# Mutations in a nanobody modelled against ribosomal protein uS10

The target was small ribosomal subunit protein uS10 from Cryptophyceae, possibly a single domain of it: MLGKERSSDEKKKEHIRIILASRKIRSLEKICKDIIYKGKIKNIKVKGPVKVPTKILKITTRKSPCGEGTNTWDMFEIRIHKRILDLFSSKNNAKQITSIKIEPGVDIQVSTIEKKTKKKSSESN

The starting binder was a nanobody (VHH): QVQLVESGGGLVQAGGSLRLSCAASGFSIYRAFIAWYRQAPGKEREWVAAIFIRFEVTKYADSVKGRFTISRDNAKNTVYLQMNSLKPEDTAVYYCYVKGKGSYWGQGTQVTVSA

This is the structural model for those sequences.
């Protein structure tokens, strides 16, 4: 056991979820690898990446309805690839890992996962 | 409440340029799909250009490719349509359209291109 001063008070470890989304699958994979690598260096438990099914966003270019029935208009679509990483670390360590330079076109969201749903007035009135 | 305000329309000679603005309030343009449509007199409304800032997507109708450029200023929450090499066929009311949680249209701005 490493009885260092760090174990005493308080680096509270939190469940931090990182959601990465992009059209650019290679950029997405690179960022995932970078985060995992930085986590390994800091001895942070990292789960993932979880590969979320690709989301297809379809936007119709259809004009206003004109009552002629449904027409097939030009439609463009974009494919959104998503990866989820879970970190189990202090907020400071997670912030350092996620303070990397993100390529344009990659969206990153970082959130803290609460351990469980909080019940209020759960004491059976 | 979502509001879209178009501006920048006017009268211009063929070959000229105009820049349209769509100022948005009540939501962030960063996470929304934003497009320009136009409607000429007696014709159906047609799509012109679109932007999805979050993912760096821009698209153009074939009739305007190379002449029109869609852009944005996130700090001003505003999307622009730069229209170059204008033709009389570009004469129309131009509308800003936003799709986020709902779909919203601006009031339109008139662009008139004279021969």
């Amino acid at each position: 056991m490493l009885g260092k001063e760090r174990s005493s008070d308080e680096k509270k470890k939190e469940h931090i979820r990182i959601i990465l989304a992009s059209r650019k699958i290679r950029s997405l994979e690179k960022i995932c690898k970078d985060i995992i690598y930085k986590g390994k260096i800091k001895n942070i438990k990292v789960k993932g990446p979880v590969k979320v099914p690709t989301k297809i966003l379809k936007i119709t270019t259809r004009k206003s309805p004109c009552g002629e029935g449904t027409n097939t208009w030009d439609m463009f679509e974009i494919r959104i690839h998503k990866r989820i990483l879970d970190l189990f670390s202090s907020k400071n360590n997670a912030k350092q890992i996620t303070s990397i330079k993100i390529e344009p076109g990659v969206d990153i969201q970082v959130s803290t996962i609460e351990k469980k749903t909080k019940k209020k007035s759960s004491e059976s009135n | 409440q979502v509001q879209l305000v178009e501006s920048g329309g006017g009268l211009v000679q063929a070959g000229g340029s105009l820049r349209l603005s769509c100022a948005a309030s009540g939501f962030s343009i960063y996470r929304a799909f934003i497009a320009w449509y136009r409607q000429a007199p007696g014709k159906e409304r047609e799509w012109v250009a679109a932007i999805f800032i979050r993912f760096e997507v821009t698209k153009y109708a074939d009739s305007v490719k190379g002449r029109f450029t869609i852009s944005r200023d996130n700090a001003k929450n505003t999307v622009y349509l730069q229209m170059n090499s204008l033709k009389p066929e570009d004469t129309a009311v131009y509308y800003c359209y936003v799709k986020g949680k709902g779909s919203y249209w601006g009031q339109g701005t008139q662009v008139t291109v004279s021969a």

The target site consisted mainly of strands bearing Ala21, Leu57, Ile59, Thr61, Asp74, Phe76, Ile78, Ile80 and Asp107, bordered by loops containing Arg23, Lys24, Pro65 and Pro104. Numbering is sequential along each chain and follows no antibody scheme. All structures and outcomes reflect a model's predictions, not laboratory measurements.

Each candidate was made from the best design so far, termed the incumbent, and compared with it. The first incumbent was the starting nanobody, which could not be placed reliably on the target.

## 1. p.Tyr30His/p.Glu56Ile

Following p.Tyr30His/p.Glu56Ile, the binder was predicted to bind about as tightly as the incumbent. In CDR2, Ile56 lay against target Pro104 and Gly105, while His30 in CDR1 found no lasting partner. Neither mutation was retained.

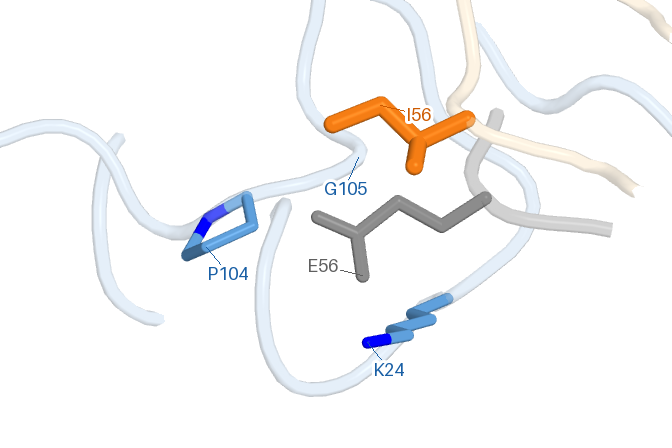
The p.Glu56Ile mutation near target Lys24, Pro104 and Gly105, with the old side chain gray, the new one orange and target residues blue. Throughout, dashed lines are the polar contacts of just the one model drawn; only those that persist from model to model count as bonds in the text.

## 2. p.Phe52Met

The model indicated essentially unaltered binding for p.Phe52Met. With either an aromatic ring or a flexible thioether at this CDR2 position, the binder's placement remained uncertain, so contacts could not be compared.

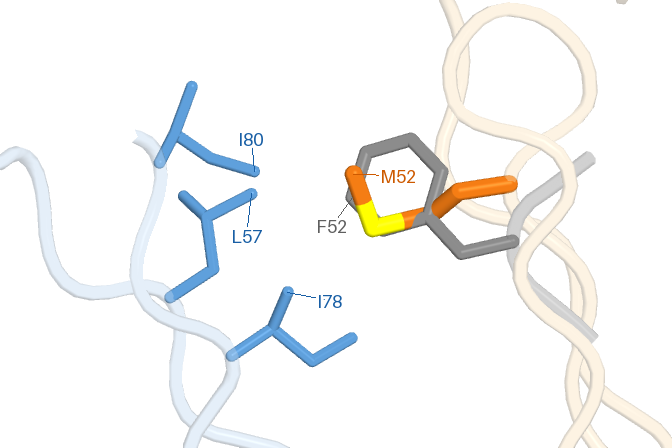
The p.Phe52Met mutation with target Leu57, Ile78 and Ile80.

## 3. p.Glu56Asp

In silico, the affinity of p.Glu56Asp improved over the incumbent. The binder now adopted a defined pose, with Asp56 against target Pro104. Aspartate keeps the charge on a shorter side chain, which may have fitted better beside this loop. This candidate became the incumbent.

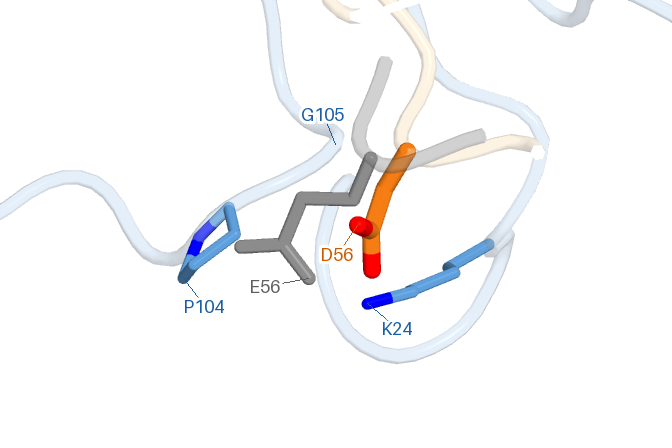
The p.Glu56Asp mutation with target Lys24, Pro104 and Gly105.

## 4. p.Arg31Phe

The p.Arg31Phe candidate was expected to bind on a par with the incumbent. In CDR1, Arg31 had only grazed target Asp107 and Gln109, and Phe31 merely brushed Gln109. The position appeared peripheral, and the mutation was set aside.

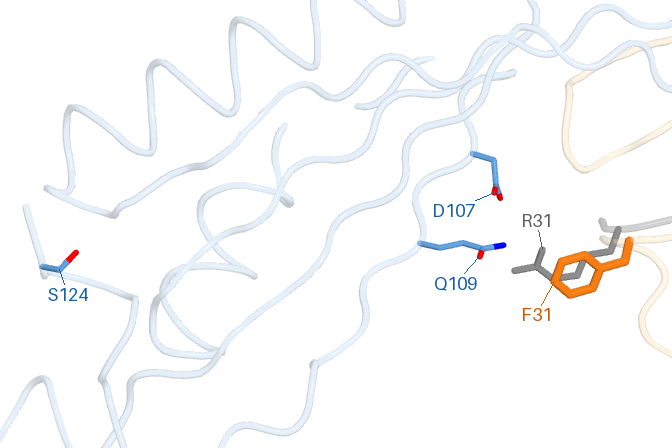
The p.Arg31Phe mutation with target Asp107, Gln109 and Ser124.

## 5. p.Arg54His

The predicted effect of p.Arg54His was to weaken binding greatly. Arg54 in CDR2 had rested against target Asp107 and formed a salt bridge with it; with histidine, no reliable pose remained. Being shorter and mostly uncharged, histidine probably could not sustain that pairing.

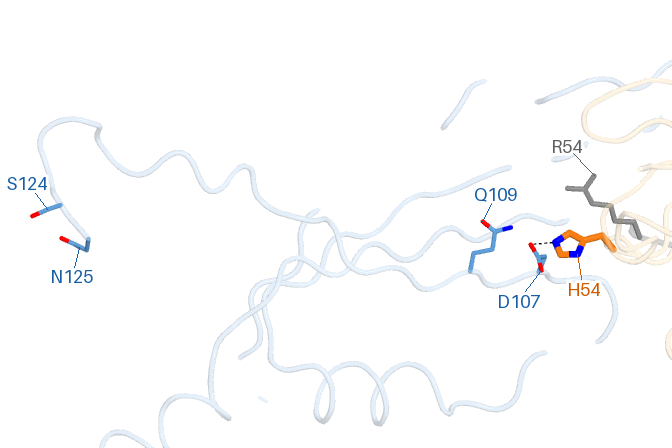
The p.Arg54His mutation near target Asp107 and Gln109.

## 6. p.Phe55Val/p.Asp56Asn

With p.Phe55Val/p.Asp56Asn, the binder was predicted to bind less tightly, and its pose became uncertain. In CDR2, Phe55 had covered target Ala21, Ser22, Arg23 and Ile80, while Asp56 had met Pro104. Losing the ring, the charge or both could have been responsible.

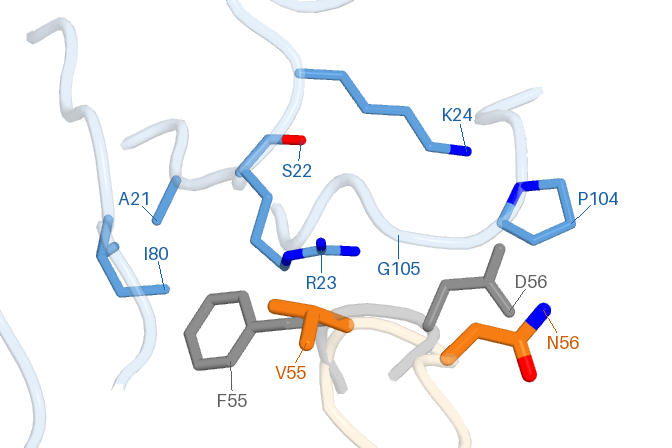
The p.Phe55Val/p.Asp56Asn candidate laid onto the incumbent's pose, near target Ala21, Arg23, Ile80 and Pro104.

## 7. p.Phe55Trp/p.Ser103Glu

Modelling of p.Phe55Trp/p.Ser103Glu indicated improved binding. Trp55 preserved the phenylalanine's contacts, extended to target Asp107 and made a backbone hydrogen bond with Arg23. In CDR3, Glu103 lightly touched target Thr60 and Thr61, whereas serine had made no persistent contact. The larger ring offered a plausible explanation, although neither mutation was tested alone. Both passed into the new incumbent.

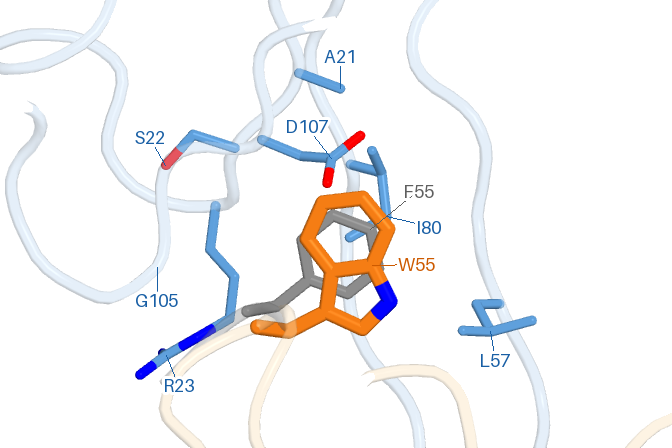
The p.Phe55Trp mutation with target Ala21, Ser22, Arg23, Ile80 and Asp107.

## 8. p.Phe52Tyr

The computed affinity of p.Phe52Tyr was comparable to the incumbent's. Phe52 had sat against target Leu57, Ile59 and Ile78. Tyrosine kept Leu57 and Ile59 but not Ile78, and binder Tyr37 lost its hydrogen bond to target Asp74. These losses carried no evident cost, and Phe52 stayed.

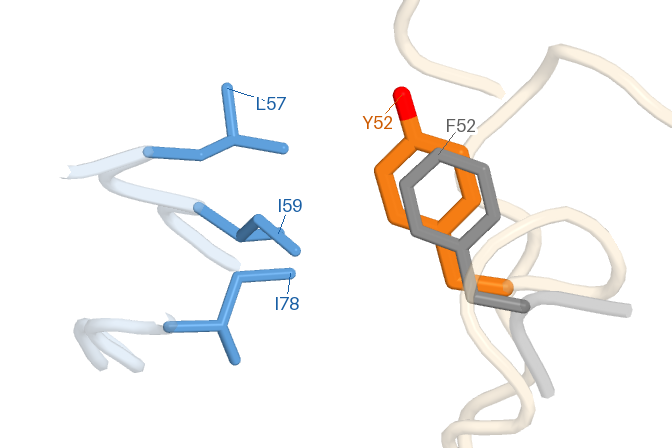
The p.Phe52Tyr mutation with target Leu57, Ile59 and Ile78.

## 9. p.Phe52Arg/p.Trp55Phe

Much weaker binding was expected of p.Phe52Arg/p.Trp55Phe, which could not be docked with confidence. It introduced a charge beside hydrophobic target Leu57, Ile59 and Ile78, and withdrew the tryptophan from around Ala21 and Arg23. Since Phe55 had supported a pose earlier, Arg52 was the likelier cause, though this was not isolated.

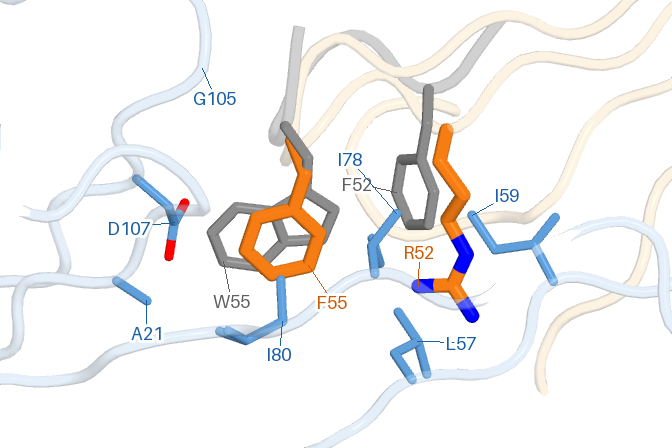
The p.Phe52Arg/p.Trp55Phe mutations near target Ala21, Leu57, Ile59, Ile78 and Ile80.

## 10. p.Arg54Glu/p.Val57Leu

The pair p.Arg54Glu/p.Val57Leu sharply weakened predicted binding and left no dependable pose. Binder Val57, in CDR2, had contacted target Arg23 and Ile78, and Arg54 had paired with Asp107. Repulsion between Glu54 and that aspartate would fit the result, but the leucine's share remained unknown.

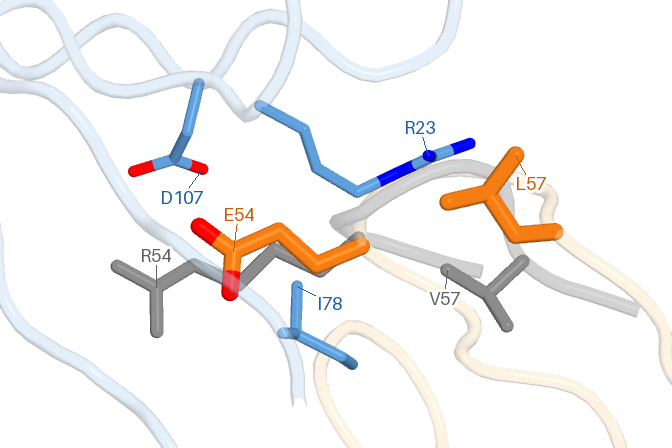
The p.Arg54Glu/p.Val57Leu candidate laid onto the incumbent's pose, with target Arg23, Ile78 and Asp107.

## 11. p.Val57Trp

Following p.Val57Trp, the binder was predicted to bind far more tightly. Trp57 retained the valine's contacts with target Arg23 and Ile78 and also reached Phe76, so the broad indole probably buried surface that valine had left exposed. Binder Tyr30 lost a hydrogen bond to target Asp107, and Arg54 no longer nestled against that residue, though its salt bridge persisted. This candidate became the incumbent.

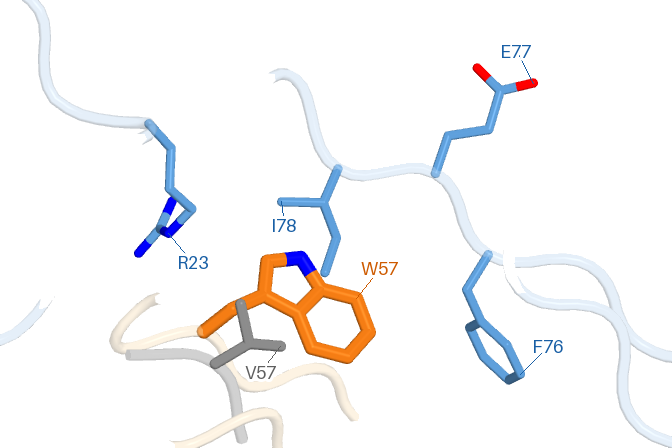
The p.Val57Trp mutation with target Arg23, Phe76, Glu77 and Ile78.

## 12. p.Phe33Val

The model reported impaired binding for p.Phe33Val. Phe33 in CDR1 had spanned target Ile59, Thr61 and Phe76, whereas valine reached only Ile59. Binder Tyr37 exchanged its hydrogen bonds with target Thr61 and Asp74 for one to the Arg62 backbone, and binder Phe52 left Ile78. New contacts from binder Tyr30 and Trp55 apparently did not compensate for the missing ring.

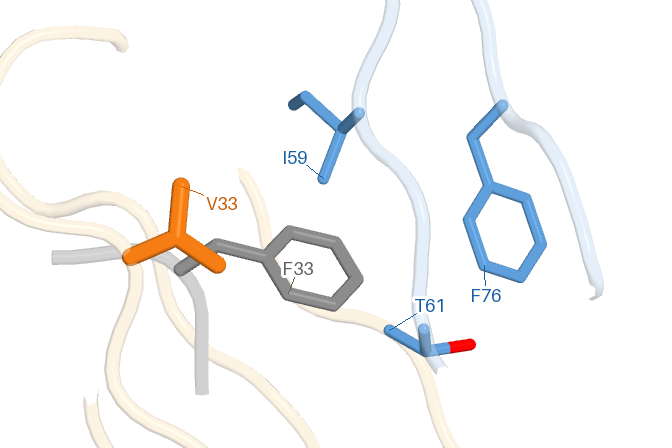
The p.Phe33Val mutation with target Ile59, Thr61 and Phe76.

## 13. p.Arg54Gly

In silico, the affinity of p.Arg54Gly declined relative to the incumbent. Glycine gave up the salt bridge to target Asp107 and only skimmed Gly105. Elsewhere, binder Ala50 and Phe52 replaced Lys59 against target Phe76, and binder Lys99 lost its hydrogen bond to the Thr60 backbone. Binder Arg31 took over the pairing with Asp107, which may have limited the damage.

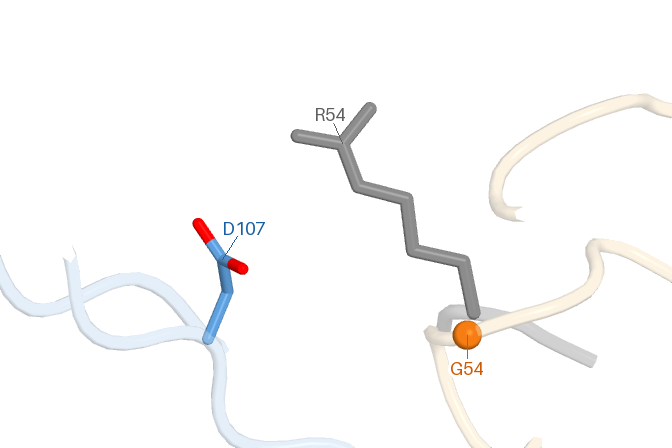
The p.Arg54Gly mutation with target Asp107.

## 14. p.Tyr97Asn

The p.Tyr97Asn candidate was expected to bind more weakly than the incumbent. Tyr97 in CDR3 had leaned on target Thr61, which asparagine scarcely reached. The smaller amide presumably could not replace the ring's surface.

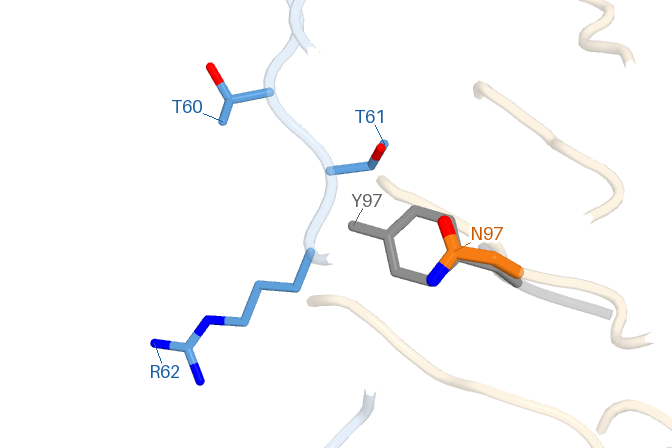
The p.Tyr97Asn mutation with target Thr60, Thr61 and Arg62.

## 15. p.Phe33Arg

The predicted effect of p.Phe33Arg was a large loss of binding. Like valine, arginine kept target Ile59 but lost Thr61 and Phe76. The pose shifted: binder Tyr37 lost its hydrogen bonds to target Thr61 and Asp74, and Tyr97 left Thr61, while binder Trp47, Arg54 and Trp55 gained contacts. A charge on this largely nonpolar patch probably compounded the loss of the ring.

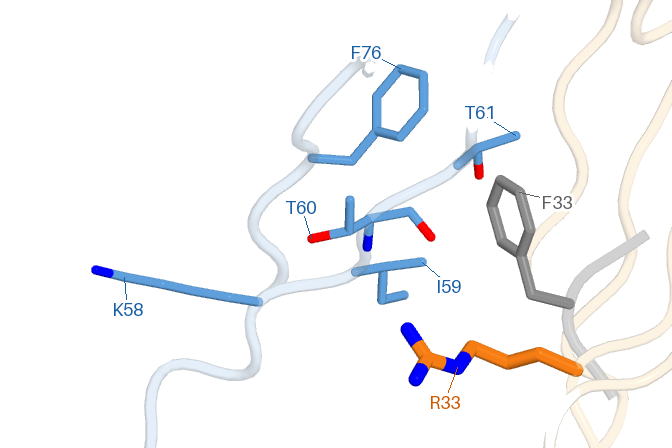
The p.Phe33Arg mutation near target Ile59, Thr61 and Phe76.

## 16. p.Phe52Gln

With p.Phe52Gln, predicted binding remained about as tight as the incumbent's. Glutamine kept target Ile78 but relinquished Leu57 and Ile59, while binder Trp47 gained contact with target Asp74. An aromatic ring thus seemed dispensable here, although the mutation was not adopted.

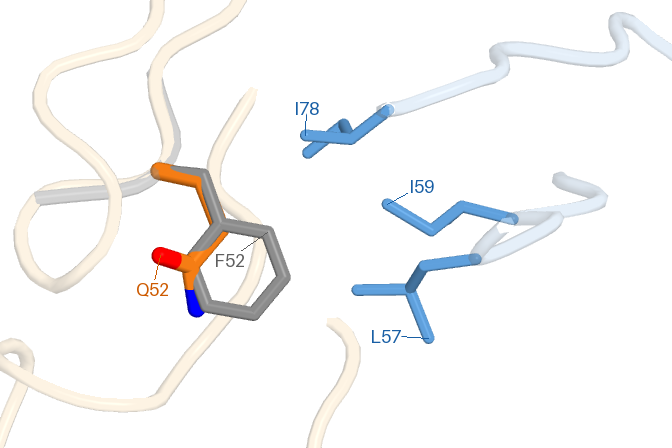
The p.Phe52Gln mutation with target Leu57, Ile59 and Ile78.

## 17. p.Phe52Tyr

Modelled again, now alongside Trp57, p.Phe52Tyr left predicted binding essentially unaltered. Tyrosine reproduced the phenylalanine's contacts with target Leu57, Ile59 and Ile78, and its hydroxyl brought no apparent benefit. The incumbent was retained.

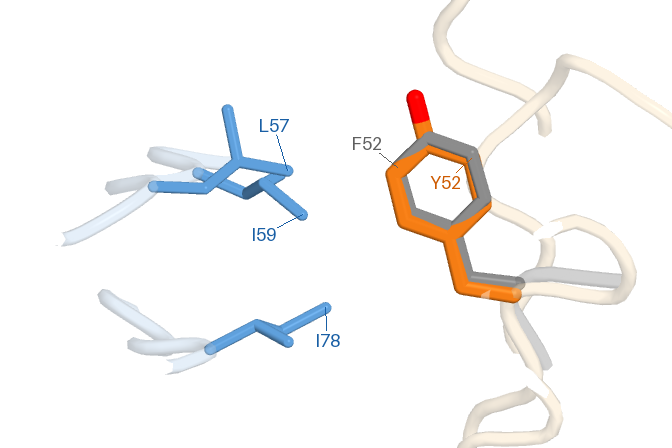
The p.Phe52Tyr mutation beside target Leu57, Ile59 and Ile78.

## The resulting design and the target's preferences

The best design was candidate 11, carrying p.Phe55Trp/p.Glu56Asp/p.Val57Trp/p.Ser103Glu: QVQLVESGGGLVQAGGSLRLSCAASGFSIYRAFIAWYRQAPGKEREWVAAIFIRWDWTKYADSVKGRFTISRDNAKNTVYLQMNSLKPEDTAVYYCYVKGKGEYWGQGTQVTVSA

Its predicted binding was far better than that of the starting nanobody, although its interface was modelled with only moderate confidence.

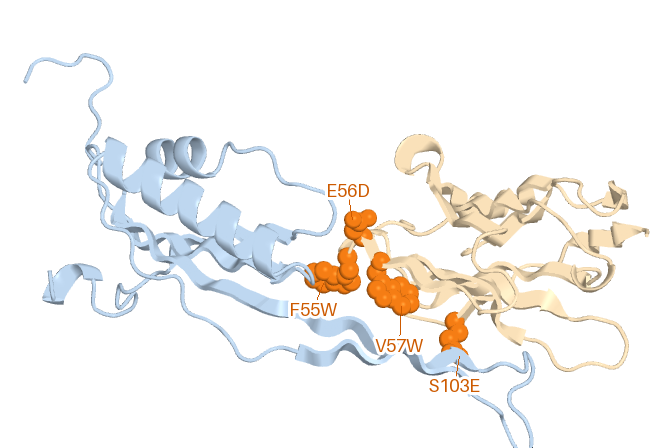
The final complex, with the target pale blue, the binder pale orange and side chains differing from the start shown as orange spheres.

The predictions favored large aromatic side chains across the target's strands. Binder Trp57 against target Arg23, Phe76 and Ile78 gave the clearest gain, while Phe33 over Ile59, Thr61 and Phe76 and Tyr97 against Thr61 outperformed their replacements. Binder Trp55 covered target Ala21 to Arg23, Ile78 and Ile80, although its benefit was never separated from that of Glu103. Framework Tyr37, Arg45, Trp47 and Trp105 also met the target but were not varied.

The predictions also favored complementary charges, with binder Arg54 facing target Asp107 and binder Asp56 beside Pro104, where it ultimately formed a salt bridge with Lys24. Binder position 31 accepted phenylalanine, and position 52 tolerated neutral substitutions without gain. The changes to avoid, according to the model, were replacing Arg54, shrinking the rings at 33 or 97, and placing arginine against the hydrophobic strand surface at 33 or, less certainly, at 52.